# Fitting a Nanobody to a Charged Helix and a Greasy Chain End

The site in this example poses a mixed chemical problem. Its helices present acidic residues (Glu6, Glu13, Glu99) close to basic or polar ones (His9, Arg12) and to a smooth strip of small alanines (Ala16, Ala17, Ala20). Beside them lies the end of the chain, Gly101, Leu102 and Ala103, which is small and largely apolar. A binder must answer charge with charge while still burying grease.

The target is a YbaB/EbfC family nucleoid-associated protein from Amycolatopsis, and the binder is a nanobody. Both are numbered sequentially along the chains shown, not by an antibody scheme. Structures and outcomes alike come from a structural model; they are plausible predictions that no experiment has checked.

Target sequence: MNYQDELYHLAREIDAAATAVAQTAQQIEHQPLQVPLPGDLGSITVSGAGELTAVTLDGTVLHQYSADALSRTLLRAIQDAETQAERRRVDTIAAAVTETGLA

Starting nanobody, the first template: QVQLVESGGGLVQAGDSLRLSCAASGLSSNYISMGWFRQAPGREREFVASIVRINGSTYGTDSVKGRFAISRDNAKNTMYLQMNSLKPEDTAVYYCAARQRTSSGELYTYWGQGTQVTVSS

In silico complex, binder last:
């Protein structure tokens, strides 16, 4: 097999790997992440990209929080959920790269 | 140890079909690709067709497009080359190949022993 044939095959293999990793990245971006709030207050939902999409509060425990305490609790939970989504995305993509056999 | 064993070669007439098989053993679970190459007397070995493991995409050299189809049966760890509308110029020894990283991390091509295909006019 000559040099040009070797480069052609490698290019095809790299293209297939890049496509597979891109598909994994797209799939994870469409998987929401639901993170529980402390004190059984409810949950936060972010998209796979880390965008806030829902806040669900349990009205039966809500009265135990001042507006200020609730706001601070939600802000921390949203920031944590965004961080968790990013960690999941990075880890998932790294695993996909390893699965290609090219990394 | 990687082993690739070709079968299915033989003598046929122009216009006939043949199906080549390549039984693989010892491949890494994340091997990169498998393929078919051929070498006619007095010529350099040339690429025929390949299939990439991760997404199943296939490629074929221009002279065989529309006539040859590569496929893989993961359950049997076997790759196939369906050769239709054979021509005398397809006469060659056909080799199975597989690409993966070695234990030392190098990207390497493993080869089978070859199977003869002869197409008479």
């Amino acid at each position: 097999m000559n040099y040009q044939d070797e480069l052609y095959h490698l290019a095809r293999e790299i293209d297939a790997a890049a496509t597979a990793v891109a598909q994994t990245a797209q799939q994870i971006e469409h998987q929401p992440l639901q993170v529980p709030l402390p004190g059984d207050l409810g949950s936060i939902t972010v998209s796979g990209a880390g965008e806030l999409t829902a806040v669900t509060l349990d009205g039966t425990v809500l009265h135990q929080y001042s507006a200020d305490a609730l706001s601070r609790t939600l802000l921390r939970a949203i920031q944590d959920a965004e961080t968790q989504a990013e960690r999941r995305r990075v880890d998932t993509i790294a695993a996909a790269v390893t699965e290609t056999g090219l990394a | 140890q990687v082993q690739l064993v070709e079968s299915g070669g033989g003598l046929v007439q122009a216009g006939d079909s043949l199906r080549l098989s390549c039984a693989a053993s010892g491949l890494s679970s994340n091997y990169i690709s498998m393929g078919w190459f051929r070498q006619a007397p007095g010529r350099e070995r040339e690429f025929v067709a390949s299939i990439v493991r991760i997404n199943g995409s296939t490629y074929g050299t221009d002279s065989v497009k529309g006539r040859f189809a590569i496929s893989r049966d993961n359950a049997k760890n076997t790759m196939y080359l369906q050769m239709n509308s054979l021509k005398p110029e397809d006469t060659a020894v056909y080799y199975c190949a597989a690409r993966q990283r070695t234990s030392s991390g190098e990207l390497y091509t493993y080869w089978g022993q070859g199977t003869q295909v002869t197409v008479s006019s």

Each trial changed the template, meaning the best design so far, and was compared with it.

## Trial 1: threonine in place of Arg53, tyrosine in place of Ile54

Both residues sit in the second CDR loop. Arg53 formed a salt bridge with the target's Glu99 and hydrogen-bonded to its backbone; Ile54 lay against the target's Ala16, Ala20 and Glu99. Together the changes were expected to hurt binding badly, and the template stood. The model found no placement it could trust, so the new contacts are unknown. Threonine carries no charge to answer Glu99, which is a likely part of the loss.

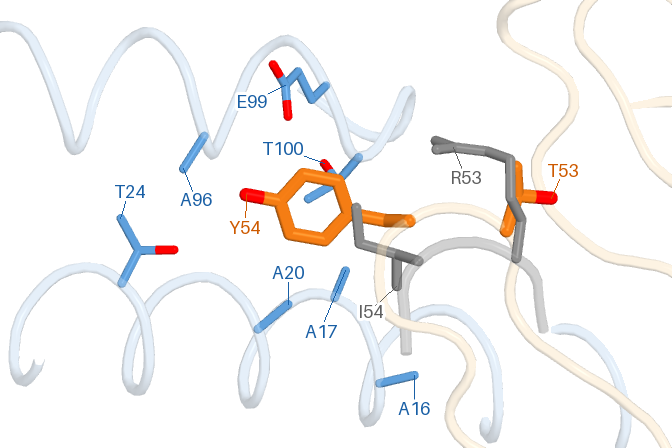
Threonine 53 and tyrosine 54 (orange) over the old side chains (gray), near the target's Ala16, Ala20 and Glu99 (blue). In every panel, a dashed line is a polar contact in that particular model; the discussion ignores those that don't recur across predictions.

## Trial 2: histidine in place of Ile32, histidine in place of Arg99

Ile32, in the first CDR loop, packed against the target's Glu13, Gly101 and Leu102. Arg99, in the third, made salt bridges with the target's Glu6 and Glu13. Predicted affinity was far lower for the pair, and the template was kept. Again no reliable placement emerged. One plausible reason is that histidine 32 set a polar ring where an aliphatic side chain had met Leu102.

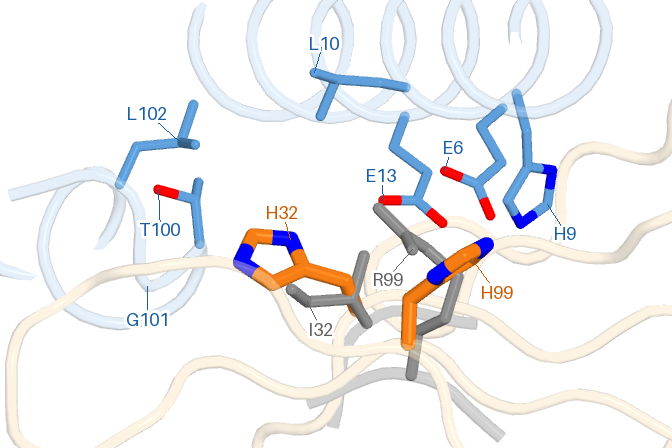
Histidines 32 and 99 near the target's Glu6, Glu13 and Leu102.

## Trial 3: asparagine in place of Ile32, leucine in place of Arg53

This trial touched the same Ile32 contact with the chain end and the same Arg53 salt bridge with the target's Glu99. The model expected a large loss, so neither change was carried forward. It could not settle how the variant would sit. Leucine cannot pair with an acid, and asparagine is a poor match for apolar Leu102; either could have contributed.

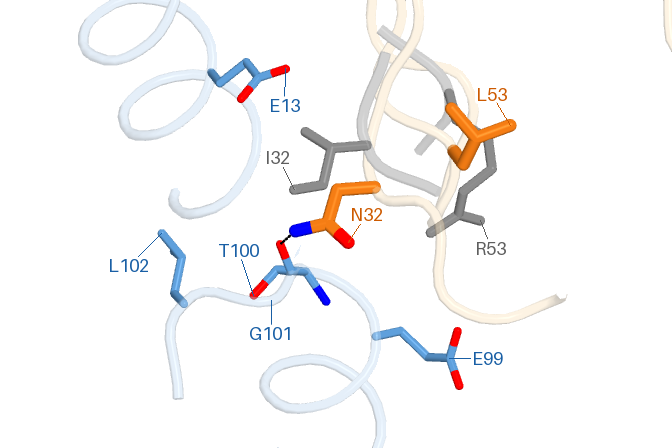
Asparagine 32 and leucine 53 near the target's Glu13, Glu99 and Leu102.

## Trial 4: threonine in place of Val52, phenylalanine in place of Ile54

Val52, also in the second CDR loop, packed on the target's Glu13 and Ala16, while Ile54 covered Ala16, Ala20 and Glu99. Predicted affinity dropped steeply, leaving the template unchanged. With no dependable pose, the cause can only be inferred: phenylalanine may be too bulky for a surface fitted to isoleucine.

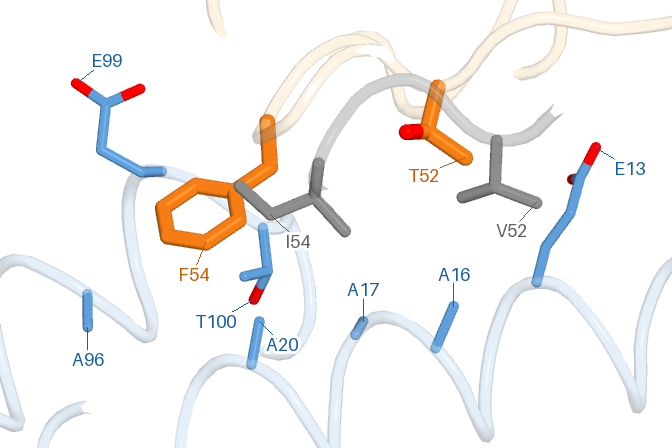
Threonine 52 and phenylalanine 54 near the target's Glu13, Ala16 and Ala20.

## Trial 5: phenylalanine in place of Ile32, asparagine in place of Val52

Here the aliphatic contact with the target's Leu102 and the one with its Ala16 were altered together. The pair was expected to hurt severely, and the template held. The variant's own contacts could not be read with confidence. Asparagine's polar amide probably suits Ala16 less well than valine did, though the larger ring at 32 may matter as much.

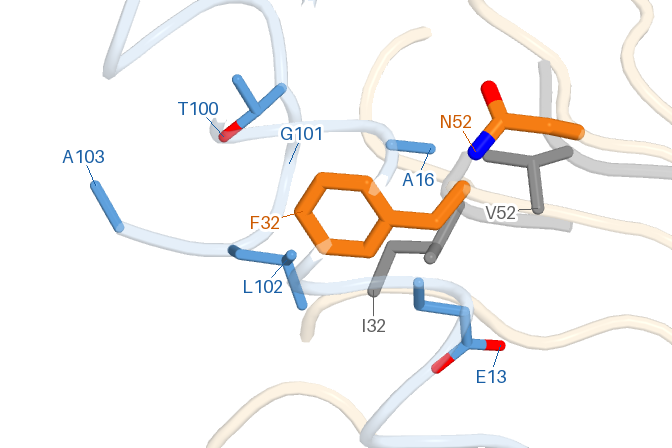
Phenylalanine 32 and asparagine 52, laid onto the earlier design's pose, near the target's Glu13, Ala16 and Leu102.

## Trial 6: asparagine in place of Arg53, threonine in place of Asn55

Arg53 still held the target's Glu99, and Asn55, two positions along the same loop, packed on the target's Ala16. Much weaker binding was predicted, so the template carried on. No firm pose was available. Asparagine is polar but uncharged, and the lost attraction to Glu99 is the likelier explanation.

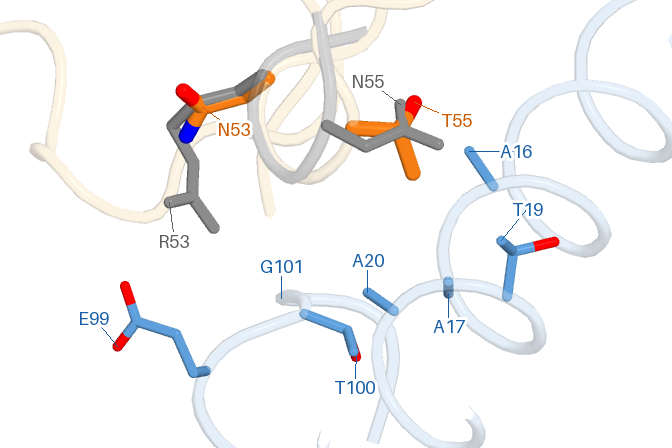
Asparagine 53 and threonine 55, laid onto the earlier design's pose, near the target's Ala16 and Glu99.

## Trial 7: valine in place of Ile32, glutamine in place of Tyr59, tyrosine in place of Arg99

Tyr59, at the far end of the second CDR region, packed on the target's Arg12. Ile32 and Arg99 kept the contacts already described. The three changes together were expected to hurt greatly, and none was retained. The model offered no trustworthy arrangement. Glutamine lacks the aromatic face that had rested on Arg12, which may be one cause among several.

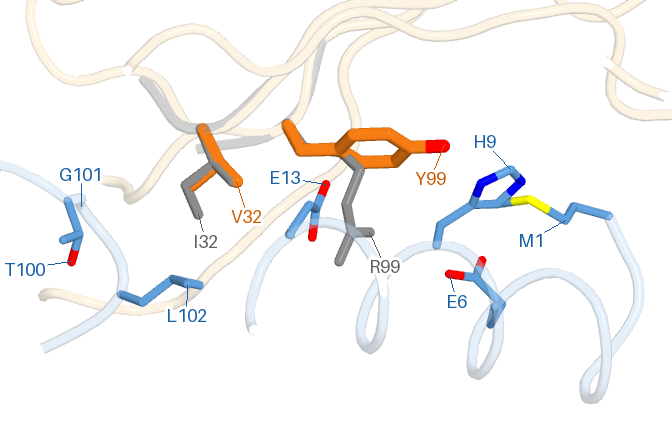
Valine 32 and tyrosine 99, laid onto the earlier design's pose, near the target's Glu6, Glu13 and Leu102.

## Trial 8: arginine in place of Asn30, aspartate in place of Ser33

Both positions lie in the first CDR loop. Asn30's side chain hydrogen-bonded to the backbone of the target's Thr98 and packed on Gly101; Ser33 hydrogen-bonded to the target's Glu13. Predicted affinity was again far lower, and the template remained. The resulting contacts are uncertain, but aspartate would bring a negative charge up to Glu13, where repulsion is likely.

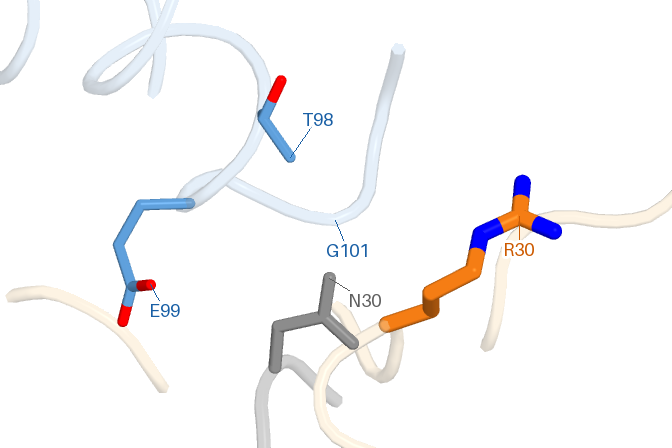
Arginine 30, laid onto the earlier design's pose, near the target's Thr98, Glu99 and Gly101.

## Trial 9: tyrosine in place of Ile32, isoleucine in place of Leu107

Ile32 packed at the chain end, whereas Leu107, in the third CDR loop, only grazed the target's Leu10. This pair was expected to hurt badly, and the template was not replaced. No clear pose resulted. Since isoleucine is close in character to leucine, the bulkier, partly polar ring at 32 is the stronger suspect, though the trial did not separate them.

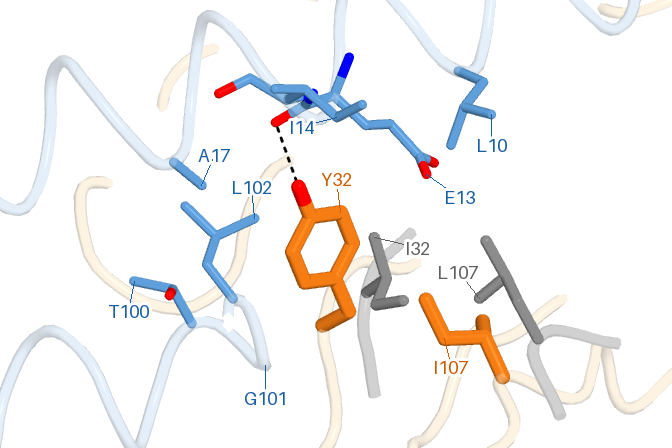
Tyrosine 32 and isoleucine 107 near the target's Leu10, Glu13 and Leu102.

## Trial 10: histidine in place of Arg99, tyrosine in place of Thr109

Arg99 bridged the target's Glu6 and Glu13; Thr109, later in the third CDR loop, had no steady contact with the target. Together the changes were expected to help, and this design became the template. Histidine 99 gave up the salt bridges but hydrogen-bonded to Glu13 and packed on it. Tyrosine 109 lightly touched the target's His9, Leu10 and Glu13. Its added aromatic surface may account for some of the gain, but these contacts do not fully explain it.

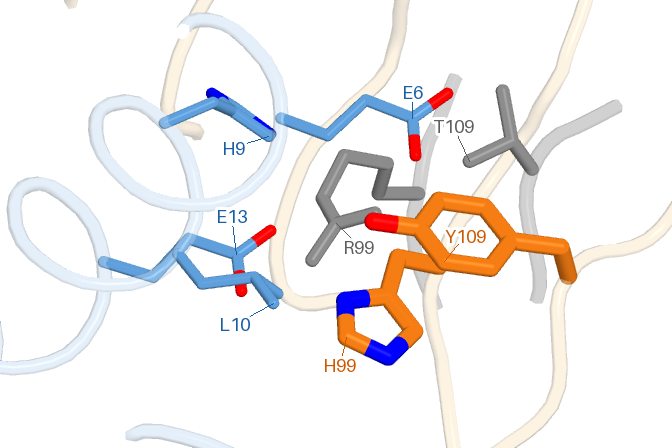
Histidine 99 and tyrosine 109 near the target's Glu6, His9, Leu10 and Glu13.

## Trial 11: leucine in place of Ile32, phenylalanine in place of Leu107

Ile32 still packed on the target's Glu13, Gly101 and Leu102, and Leu107 now made only glancing contact with Gly101 and Leu102. Predicted affinity was higher, and both changes entered the template. Leucine 32 kept all three contacts, while phenylalanine 107 packed on the target's Leu10 and Leu102. That larger apolar contact is a reasonable source of the gain, even though Arg101 lost its hydrogen bonds to the backbone of Gly101 and Leu102.

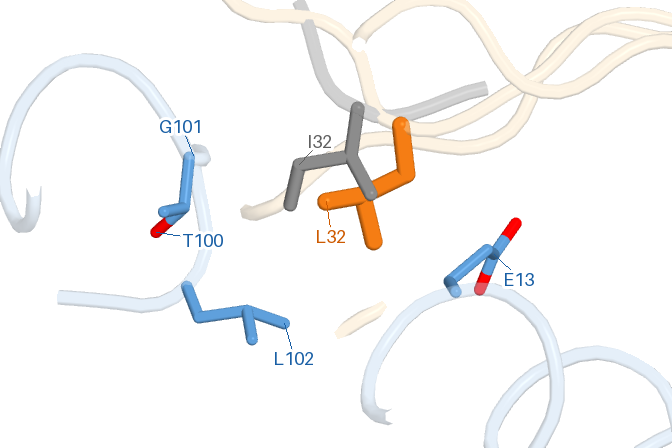
Leucine 32 near the target's Glu13, Gly101 and Leu102.

## Trial 12: arginine in place of Leu32, tyrosine in place of Arg101

Leu32 sat against the target's Glu13 and chain end; Arg101, in the third CDR loop, packed on the target's Leu102 and Ala103. A large drop was predicted, and the template was unchanged. The model could not place the variant securely. Arginine 32 would put a charge against apolar Leu102, a probable cost despite nearby Glu13.

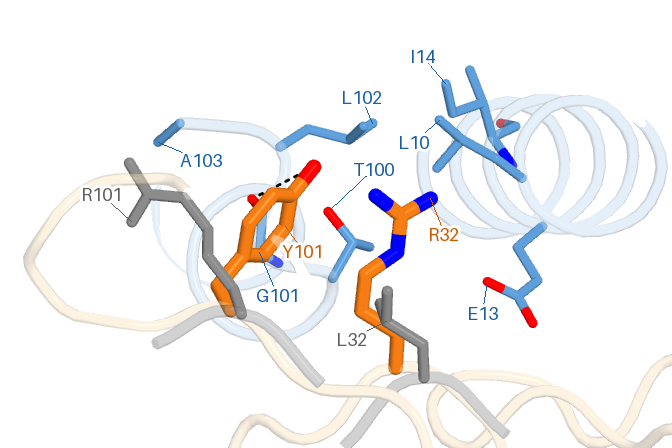
Arginine 32 and tyrosine 101 near the target's Glu13, Leu102 and Ala103.

## Trial 13: tyrosine in place of Arg53, arginine in place of Tyr59

Arg53 kept its salt bridge with the target's Glu99, and Tyr59 now packed on the target's Tyr8 and Arg12. The two changes were expected to hurt heavily, so the template stayed. No confident contacts can be given. Arginine 59 would probably meet Arg12 as like charge against like, while tyrosine 53 could not replace the lost salt bridge.

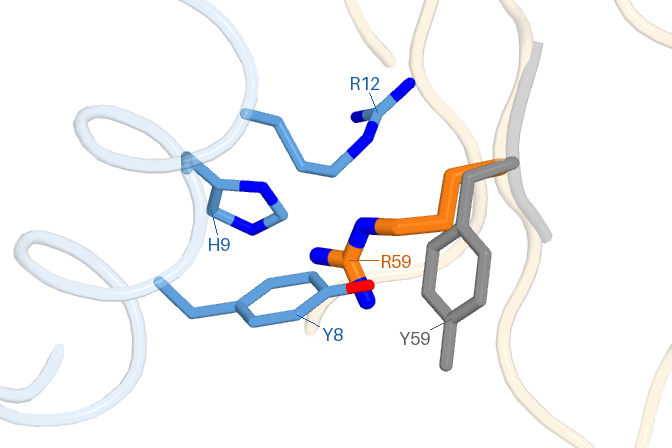
Arginine 59, laid onto the earlier design's pose, near the target's Tyr8, His9 and Arg12.

## Trial 14: phenylalanine in place of Ile54, lysine in place of Arg101

Ile54 covered the target's Ala16, Ala20 and Thr100, and Arg101 packed on Leu102 and Ala103. Predicted affinity was much lower, and the template was retained. This time the pose was readable: phenylalanine 54 reached more of the target, adding Ala17 and Glu99, and lysine 101 hydrogen-bonded to the backbone of Ala103. Elsewhere, however, Asn30 lost its hydrogen bond to the backbone of Thr98, which may be part of the price. More contact did not mean a better prediction.

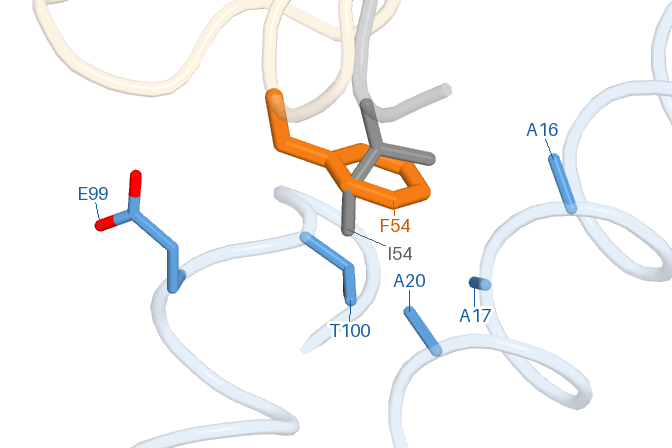
Phenylalanine 54 near the target's Ala16, Ala17, Ala20, Glu99 and Thr100.

## Trial 15: threonine in place of Ser50, isoleucine in place of Val52, glutamate in place of Ser57

All three lie in the second CDR region. Ser50 hydrogen-bonded to the target's Arg12, Val52 brushed Arg12, Glu13 and Ala16, and Ser57 barely met Arg12. The set was expected to help, and it became the template. Threonine 50 lost steady contact, but isoleucine 52 packed on Arg12 and Ala16, glutamate 57 formed a salt bridge with Arg12, and the unchanged Tyr59 gained a hydrogen bond to His9. The new pairing of opposite charges is a likely contributor, though not an isolated one.

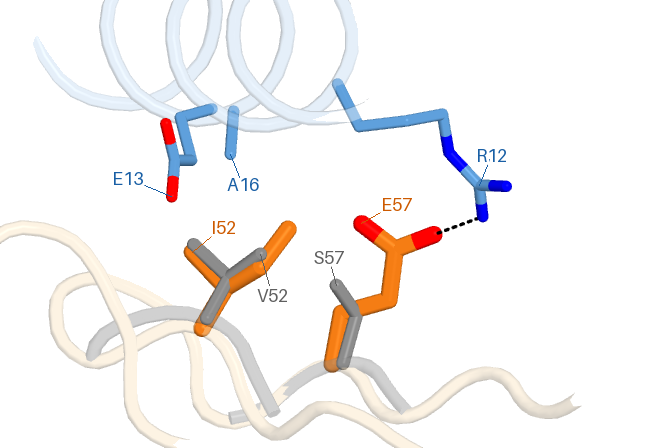
Isoleucine 52 and glutamate 57 near the target's Arg12, Glu13 and Ala16.

## Trial 16: phenylalanine in place of Tyr59, phenylalanine in place of His99

Tyr59 hydrogen-bonded to the target's His9 and packed on His9 and Arg12; His99 hydrogen-bonded to Glu13 and packed on it and Leu10. Predicted affinity fell sharply, and the template was kept. Both new rings preserved the packing, with phenylalanine 59 also reaching Tyr8, but neither could make its predecessor's hydrogen bond. Those lost polar contacts probably explain some of the drop.

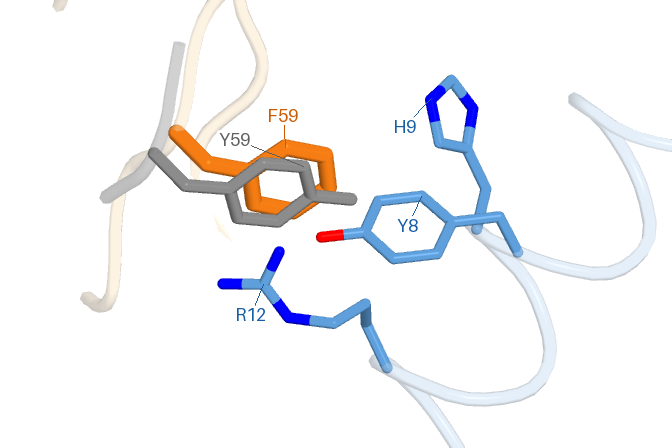
Phenylalanine 59 near the target's Tyr8, His9 and Arg12.

## Trial 17: tyrosine in place of Leu32, leucine in place of Ile52

Leu32 packed on the target's Glu13, Gly101 and Leu102, and Ile52 on its Arg12 and Ala16. The pair was expected to hurt badly, and the template survived intact. No reliable pose was found. Tyrosine's bulk and hydroxyl may fit the chain end poorly; the effect of leucine 52, equally apolar but differently shaped, cannot be separated.

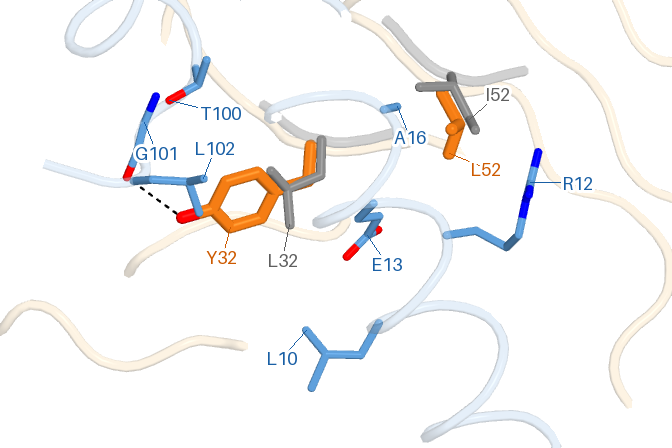
Tyrosine 32 and leucine 52 near the target's Arg12, Ala16 and Leu102.

## Trial 18: threonine in place of Arg53, phenylalanine in place of Tyr59

Arg53 still paired with the target's Glu99, and Tyr59 with its His9. Predicted affinity was plainly lower, though the fall was less severe than in many other trials, and the template stood. Threonine 53 had no steady contact with the target. Phenylalanine 59 kept its packing but lost the hydrogen bond to His9. The missing salt bridge at 53 is a likely cause, probably alongside that lost bond.

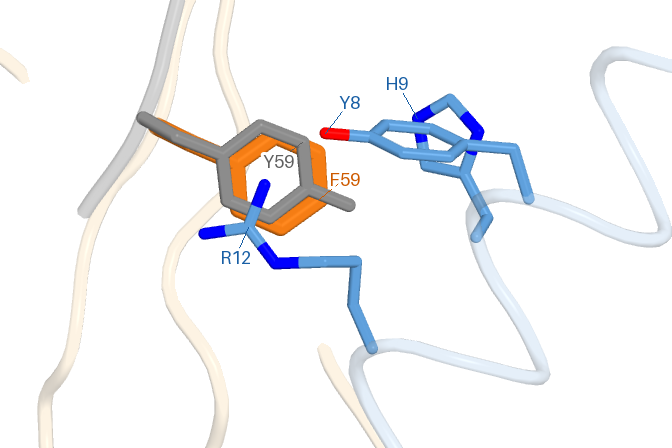
Phenylalanine 59 near the target's Tyr8, His9 and Arg12.

## The final design

The best design overall was the template set in Trial 15, carrying leucine 32, threonine 50, isoleucine 52, glutamate 57, histidine 99, phenylalanine 107 and tyrosine 109. Its predicted affinity was far higher than the starting nanobody's, and its modelled interface was confident.

Final nanobody: QVQLVESGGGLVQAGDSLRLSCAASGLSSNYLSMGWFRQAPGREREFVATIIRINGETYGTDSVKGRFAISRDNAKNTMYLQMNSLKPEDTAVYYCAAHQRTSSGEFYYYWGQGTQVTVSS

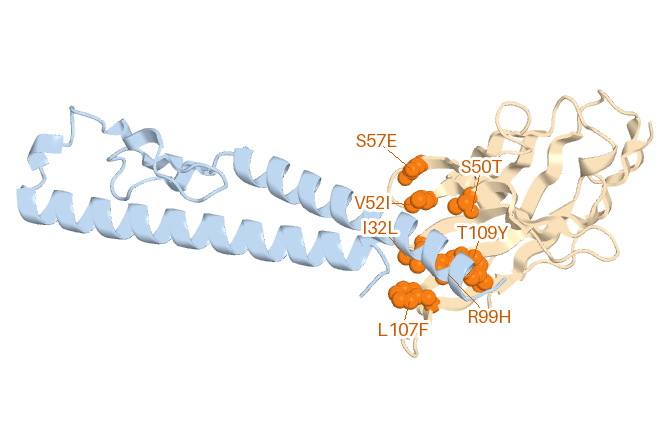
The whole final complex, with the target pale blue, the binder pale orange and the side chains that differ from the start shown as orange spheres.

## What this target wants from a binder

The predictions favor matching each patch in kind. Opposite the target's Glu99, they favor arginine at binder position 53: threonine, leucine, asparagine and tyrosine all accompanied losses, though never alone. Opposite Arg12, they favor glutamate at 57 and the aromatic ring of tyrosine at 59, whose hydroxyl also appears useful beside His9. Near Glu13, serine 33 and histidine 99 offer hydrogen bonds, and an added acid at 33 is best avoided. Histidine 99 appeared in both a losing and a winning pair, a reminder that a change is judged with its partners.

The apolar patches call for shape as well as grease. At 32, leucine or isoleucine suits the chain end; polar, charged and aromatic replacements all coincided with large losses, as did smaller valine in a triple change. Isoleucine is favored at 52 and 54, against the alanine strip, where polar side chains at 52 and large rings at 54 fared poorly in company. Phenylalanine 107 adds packing on Leu10 and Leu102, and tyrosine 109 rests on Met1 in the final model. Asn30 and Arg101 are best left alone, since their replacements appeared only in losing combinations.

Because every trial combined changes, these are preferences rather than proofs, and testing the changes singly would sharpen them.